# Nanobody edits against a bacterial cytochrome c

The target is a bacterial cytochrome c.

Target sequence: MKYGKLAAAAGLMLALAASHSMGQIQKGKTRPLETKVWMKAVNQNHCGALAKQLKEGITDDKGWADAAMHAQMLSESGHVLMADGRCPDKVWADAAKQLREASEATLASVTAKNLDKARTDFQNVLASCKGCHSVHRKK

Starting nanobody, numbered sequentially along the chain: EVQLVESGGGVVQPGGSLRLSCVASRIDNLLFIMAWYRQTPGNQRDWLATIALFEPPDYADSVKGRFTVSRDNAKNTVYLQMNSLRPEDTALYYCRDDFLNYWGQGTLVTVSS

Here is the predicted structure of the unmutated complex.
């Protein structure tokens, strides 16, 4: 809509805008990693594990170390999602930035063993996923 | 794959109450960000309420104070308690997994004499 009805014969990038969002999970431009494989192996796995830990509470040093590992992986995912031409628009870029920042905040709070703050910081991680999925993930 | 099933809709008089349920198909689904919407014929779905794991629920102004969203994680269920119902609340009510972008099929609520 915002990208307009473009009749330009020049073959502008917007000519493909009519099918933008098709295949919301994109393969990297030069590397073989499919973004959807990364989302399942990293985002879904670590986000699910961390959510479970924070919901149940963390009571030992191993648990806190595991939570920190999950937060680190989620922060790195925000970089991978921007890499190798994967980012198709501003919604994606904003979500990846929020993912990185919220995951770093979560890492800090789990490192401090502050469960309540970690829960709050992690909710911002989940919000980043919602923002991107509403545009780039088909049901 | 997540499937969402709403229930609890029905016919109720103005001023009455109903409790809607939304059950997710997987027992270990954490229901990260869940929401309720409603739709009248010919209109877009209107957001009503959102419940997330670690934030207070959020509500549309039109239902704030009358509707309450809650969860029972042991049952993999989200609820919408609707009080002080009005004829304009008549609609098809949908549960949505806002995290994964999945919709339920809807449950009809009719508020009439």

All structures and changes in binding described here come from computation, not from experiment.

## Step 1: L30T, F32E and L100Y

With L30T, F32E and L100Y, the nanobody is expected to be a weaker binder, and the starting design remains the current lead. In its CDR1, L30 rests against target A51 and K52, and F32 against target C47, A51 and L126. L100 in CDR3 meets target R137. The variant cannot be placed reliably. A charge beside nonpolar residues may be costly, but the three edits cannot be separated.

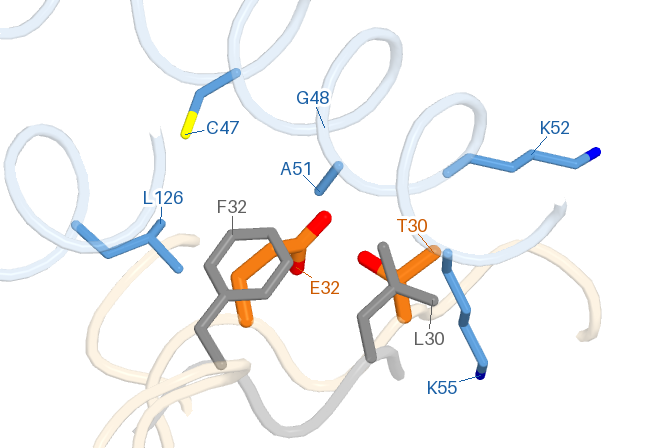
Binder edits F32E and L30T near target C47, A51, K52 and L126, with old side chains gray, new ones orange and target residues blue. In every panel, a dashed line is a polar contact in that particular model; the text counts only contacts that most of the models share.

## Step 2: L30I, F54Y and Y102W

L30I, F54Y and Y102W make the modelled interaction weaker and are dropped. Binder F54, in CDR2, nestles among target L54, K55, R119, F122 and Q123, whereas binder Y102 only grazes target R137 and K139. The enclosed ring may have little room for a hydroxyl, though the variant's position is too uncertain to confirm this.

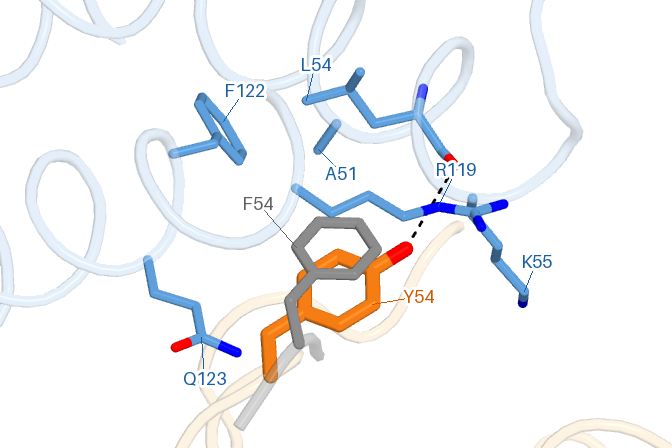
Binder edit F54Y among target L54, K55, R119, F122 and Q123.

## Step 3: L30D, F32H and N101D

The combination of L30D, F32H and N101D is also expected to be a weaker binder and is set aside. It makes two hydrophobic CDR1 side chains polar and changes binder N101, which hydrogen-bonds to the backbone of target R137. No dependable pose emerges. Lost nonpolar contact around target A51 is one possible cause.

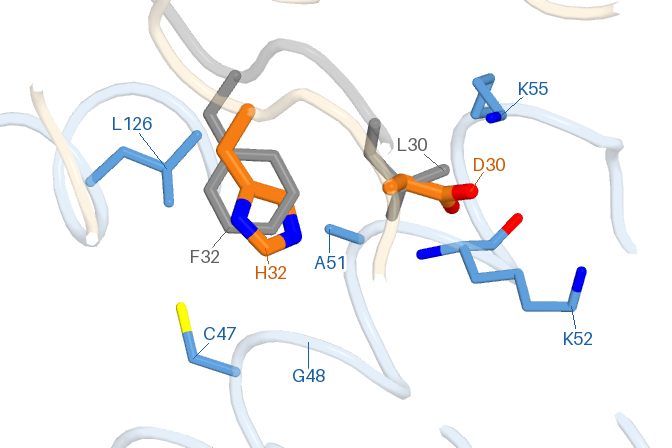
Binder edits F32H and L30D near target C47, A51, K52 and L126.

## Step 4: F32Y, D98E and L100F

F32Y, D98E and L100F make the modelled interaction stronger, and this variant becomes the current lead. Binder Y32 keeps contact with target A51 and L126 but leaves C47. In CDR3, E98 preserves the salt bridge to target K130, and F100 retains both the contact and the backbone hydrogen bond with target R137. Each edit keeps its chemical character while adding size, which may improve the fit, although the contacts change too little to explain the gain.

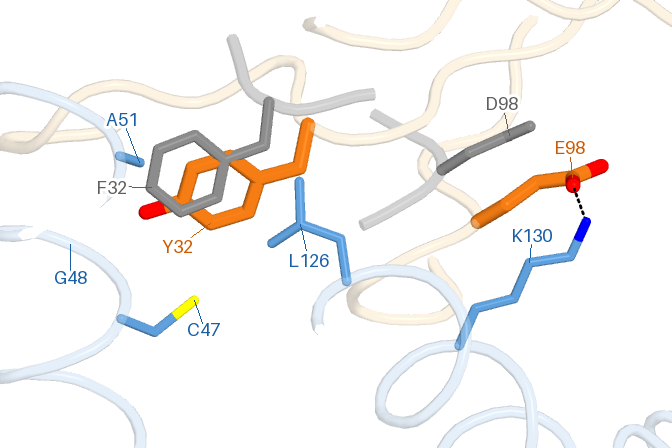
Binder edits F32Y and D98E with target A51, L126 and K130.

## Step 5: F99D

F99D alone is expected to give a much weaker binder and is discarded. Binder F99 lies against target L126 and C129, while its backbone hydrogen-bonds to target H133. The aspartate variant finds no reliable placement. A short, charged side chain probably leaves this hydrophobic patch uncovered and is itself costly to shield from water.

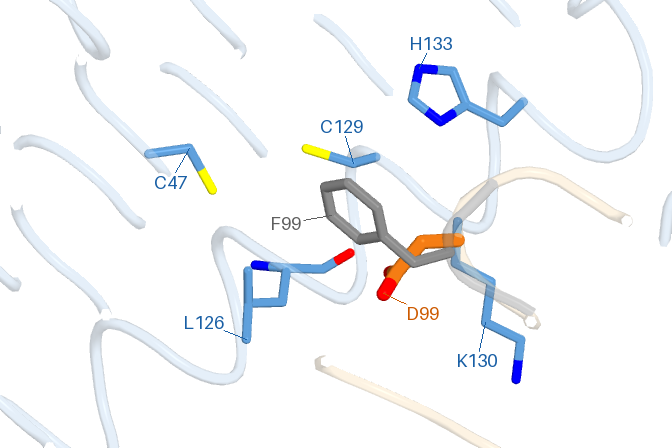
Binder edit F99D, overlaid on the earlier design's pose, near target L126, C129 and H133.

## Step 6: L53F

The modelled interaction gets much weaker with L53F, so leucine stays. This CDR2 residue touches target L126 and forms a backbone hydrogen bond with target Q123, but the variant's pose is unresolved. Since phenylalanine is also hydrophobic, the likelier problem is the size and shape of its rigid ring.

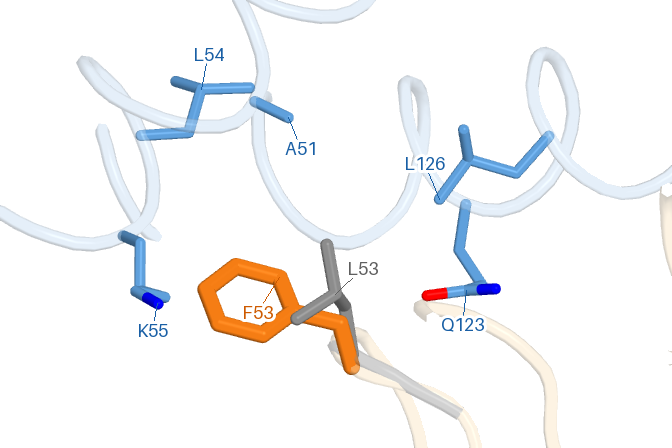
Binder edit L53F, overlaid on the earlier design's pose, near target Q123 and L126.

## Step 7: R26Q, F54Y and F100M

Together, R26Q, F54Y and F100M yield what is expected to be a much weaker binder, and none is kept. Binder R26 in CDR1 only brushes target Q44, while F54 and F100 make firmer contacts around target F122 and R137, respectively. The complex cannot be modelled with confidence. F54Y has now appeared twice in weakened variants, which casts suspicion on it without isolating it.

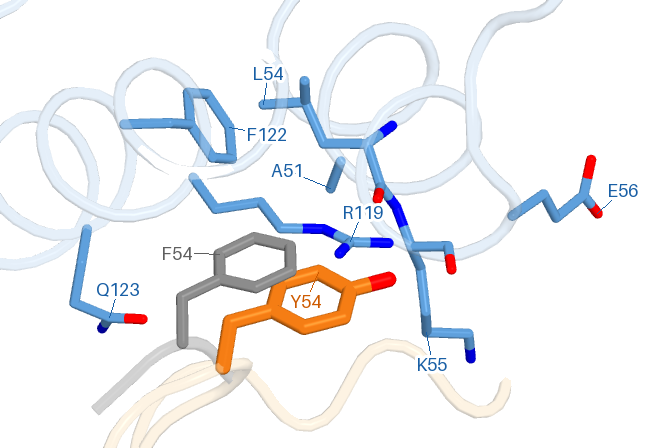
Binder edit F54Y, overlaid on the earlier design's pose, among target L54, K55, R119 and F122.

## Step 8: D28Y

D28Y makes the modelled interaction much weaker, leaving the current lead unchanged. Binder D28 in CDR1 has only marginal contact with target Q44, yet replacing it leaves no trustworthy pose. The contacts do not explain this, although the aspartate might help shape its own loop.

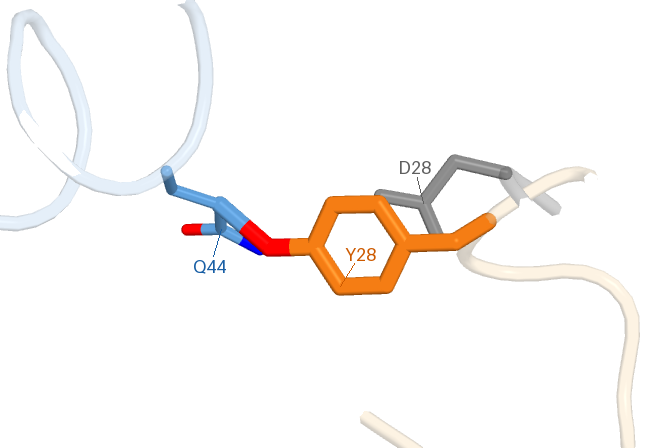
Binder edit D28Y near target Q44.

## Step 9: N29R, F99Y and F100Y

A nanobody carrying N29R, F99Y and F100Y is expected to be a much weaker binder and is not retained. Binder N29 has no consistent partner on the target, whereas F99 and F100 hold CDR3 against target L126, C129, H133 and R137. The variant's placement is uncertain. A hydroxyl may suit the nonpolar setting of binder position 99 poorly, but either other edit could contribute.

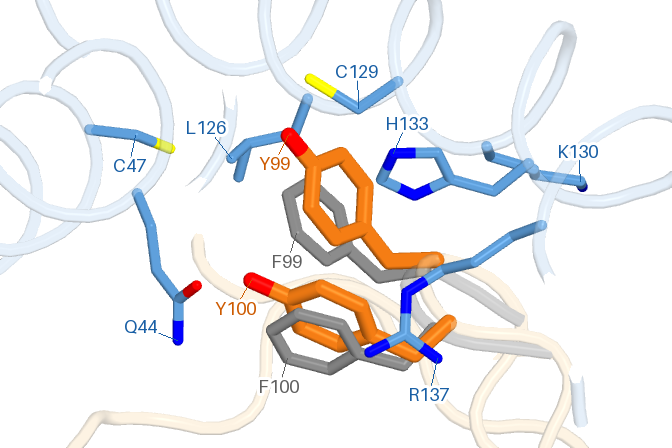
Binder edits F99Y and F100Y, overlaid on the earlier design's pose, near target L126, C129, H133 and R137.

## Step 10: L53R

With L53R, the modelled interaction gets much weaker, and the edit is dropped. No convincing pose remains once the binder's leucine beside target L126 becomes arginine. A positive charge near target K55 may be unfavorable, but the similar result with phenylalanine suggests limited room as a shared cause.

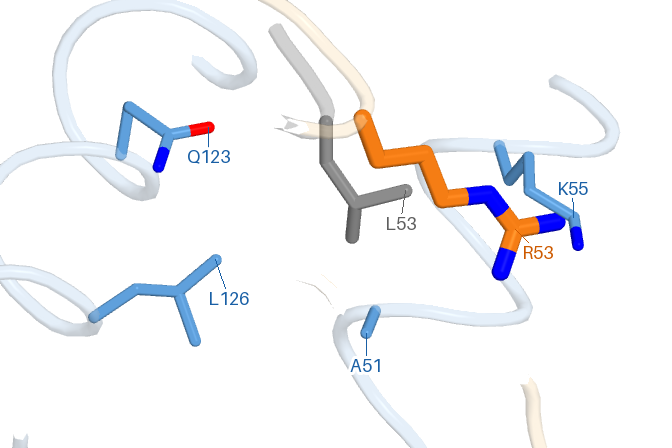
Binder edit L53R, overlaid on the earlier design's pose, near target K55, Q123 and L126.

## Step 11: Y102D

Y102D leaves the modelled interaction about the same and is not carried forward. In the current lead, binder Y102 lies along target R137 and K139 and hydrogen-bonds to R137. Aspartate exchanges these contacts for a salt bridge with R137, and binder F99 gains contact with target H133. The charge pair appears to make up for the lost ring without surpassing it.

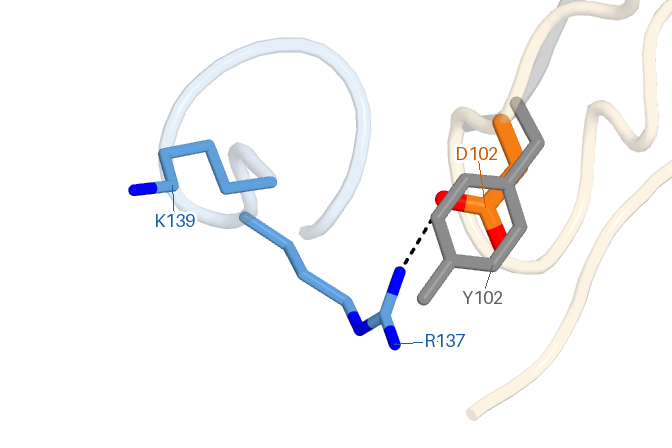
Binder edit Y102D beside target R137 and K139.

## Step 12: L53Y, F54L and Y102L

Combining L53Y, F54L and Y102L produces what is expected to be a much weaker binder, so the current lead stands. These edits alter both hydrophobic CDR2 contacts near target F122, Q123 and L126, and remove the side-chain hydrogen bond from binder Y102 to target R137. The pose is indeterminate. Another large residue at binder position 53 fits the earlier pattern, though its share of the loss is unknown.

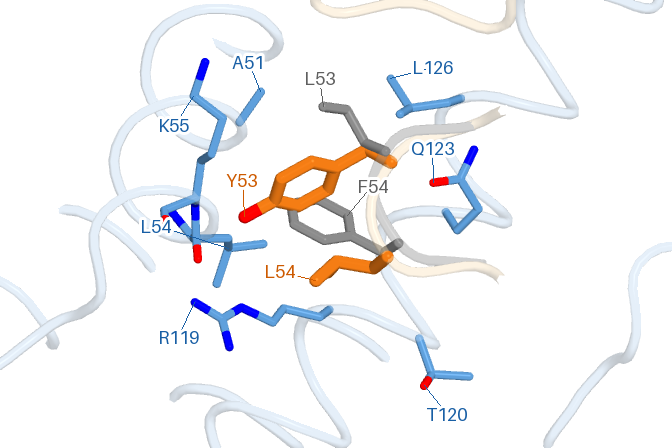
Binder edits F54L and L53Y, overlaid on the earlier design's pose, near target L54, K55, Q123 and L126.

## Step 13: L30N, A52P and F99M

The modelled interaction gets stronger with L30N, A52P and F99M, and all three enter the current lead. Binder L30 has by now no steady target contact, whereas N30 hydrogen-bonds to target K55. In CDR2, P52 sits against target Q123, which alanine scarcely reached, and may stiffen the loop.

Binder M99 keeps the contacts with target L126 and C129 and the backbone hydrogen bond to H133, while binder F100 now also touches H133. Unlike aspartate, methionine preserves a sizeable nonpolar side chain here. No edit can be credited individually.

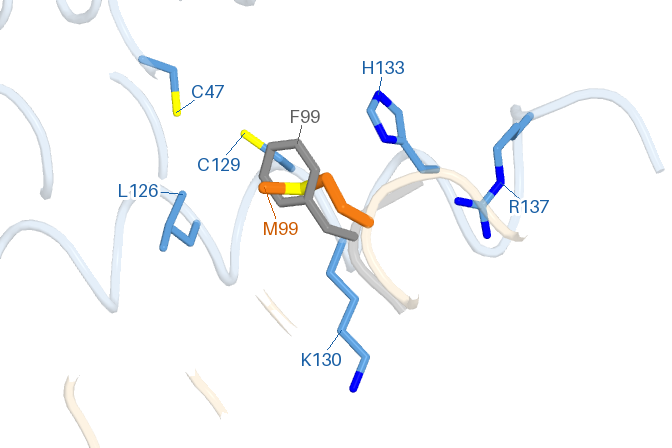
Binder edit F99M with target L126, C129, K130 and H133.

## Step 14: I33Y

I33Y is expected to make the nanobody a stronger binder and joins the current lead. Isoleucine at this CDR1 position touches target L126 and K130. Tyrosine keeps both, extends to target A127 and hydrogen-bonds to target Q123. The gain belongs to this single edit, probably because the ring covers more of the helix while its hydroxyl finds a polar partner.

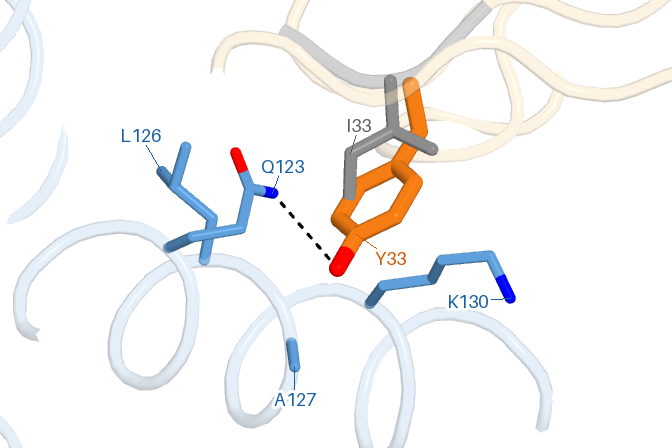
Binder edit I33Y with target Q123, L126, A127 and K130.

## Step 15: N101D

After N101D, the modelled interaction is essentially unchanged, and asparagine is kept. Binder N101 hydrogen-bonds to the backbone of target H133 and R137. Aspartate, which lacks the amide donor, loses these bonds and only skims target K139. Attraction to this lysine- and arginine-rich tail may compensate, or the bonds may contribute little.

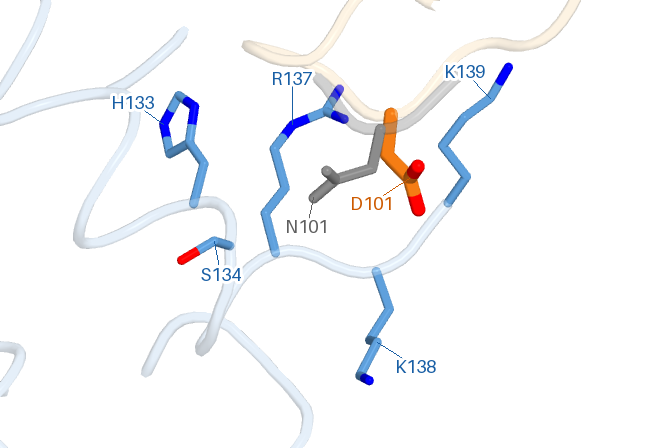
Binder edit N101D near target H133, R137 and K139.

## Step 16: Y33F, L53W and F100H

Y33F, L53W and F100H make the modelled interaction much weaker and are discarded. They remove the binder hydroxyl that reaches target Q123, enlarge the residue beside target K55 and L126, and put a more polar ring where F100 meets target H133 and R137. No credible pose results. Crowding by tryptophan would fit the other edits at binder position 53, but all three changes may matter.

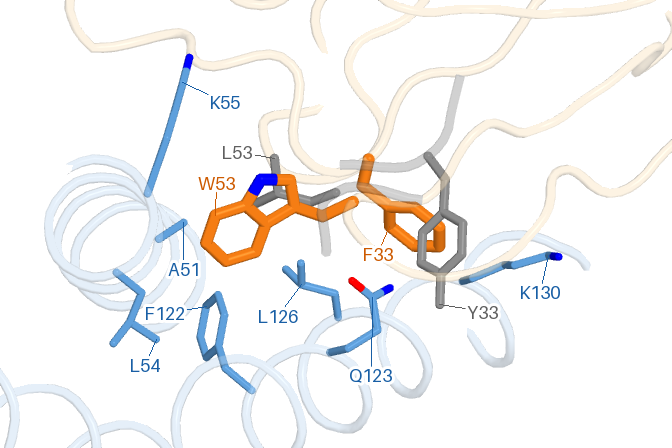
Binder edits L53W and Y33F near target K55, Q123, L126 and K130.

## Step 17: F54L

On its own, F54L is expected to give a weaker binder, so phenylalanine stays. The leucine still touches target L54, K55, R119 and F122 and keeps the backbone hydrogen bond to Q123, but no longer presses against that residue. Neighboring binder L53 loses its own backbone bond to Q123 and gains contact with target A51. The smaller side chain seems to fill the site less completely.

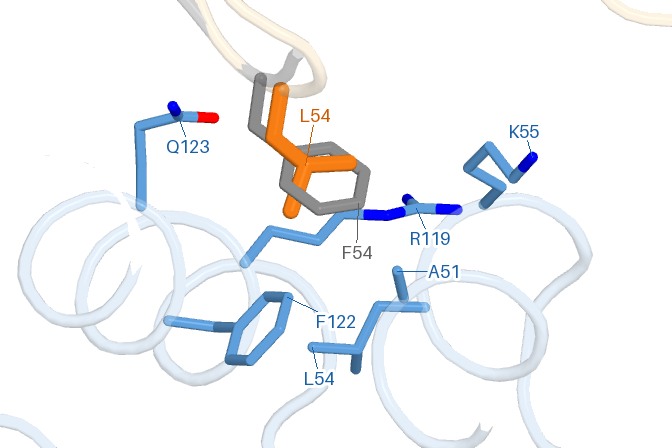
Binder edit F54L among target L54, K55, R119, F122 and Q123.

## Step 18: N29S

N29S makes no appreciable difference to the modelled interaction and is not adopted. Asparagine at this CDR1 position has no lasting target contact, and serine makes only a glancing one with target K55. Exchanging small polar residues at the edge of the interface apparently matters little.

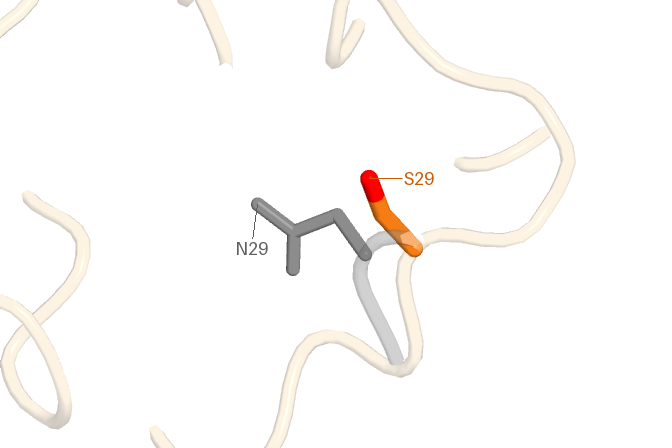
Binder edit N29S, with no target residue close enough to be drawn.

## The final design and what the target favors

The best design is the one from step 14, carrying L30N, F32Y, I33Y, A52P, D98E, F99M and L100F. It is expected to be a much stronger binder than the starting nanobody, with moderate confidence in its predicted interface.

Final sequence: EVQLVESGGGVVQPGGSLRLSCVASRIDNNLYYMAWYRQTPGNQRDWLATIPLFEPPDYADSVKGRFTVSRDNAKNTVYLQMNSLRPEDTALYYCRDEMFNYWGQGTLVTVSS

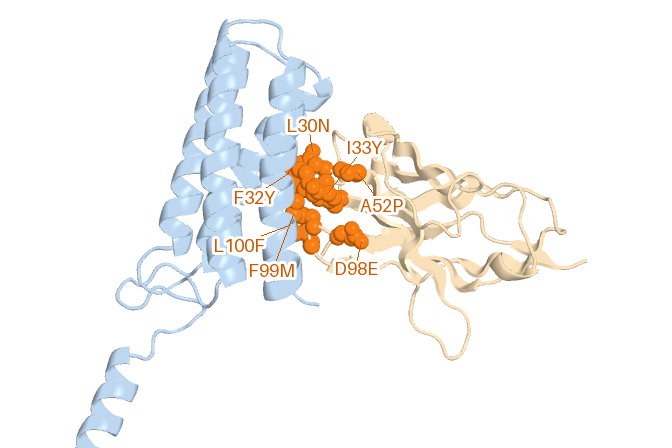
The whole final complex, with the target pale blue, the binder pale orange and side chains that differ from the start as orange spheres.

The predictions favor hydrophobic coverage of the target helix from R119 to H133, centered on L126. In the binder, this means leucine at 53, phenylalanine rather than leucine at 54, and a sizeable nonpolar residue such as methionine or phenylalanine at 99. Tyrosine at 33 is the best-supported improvement, combining helix contact with a hydrogen bond to target Q123.

Around this core, the favored binder has N30 bonding to target K55, Y32 covering target A51 and L126 and bonding to the G48 backbone, P52 near target Q123, an acidic residue at 98 beside target K130, and F100 against target H133 and R137. These choices were only tested in groups. Binder positions 29, 101 and 102 tolerate serine, aspartate and aspartate, respectively, without predicted gain.

The predictions argue against aromatic or long charged residues at binder position 53, aspartate at 99, tyrosine at 28 and, less certainly, tyrosine at 54. Added size appears useful only where there is room for it, and a polar group is best placed where the target offers a partner.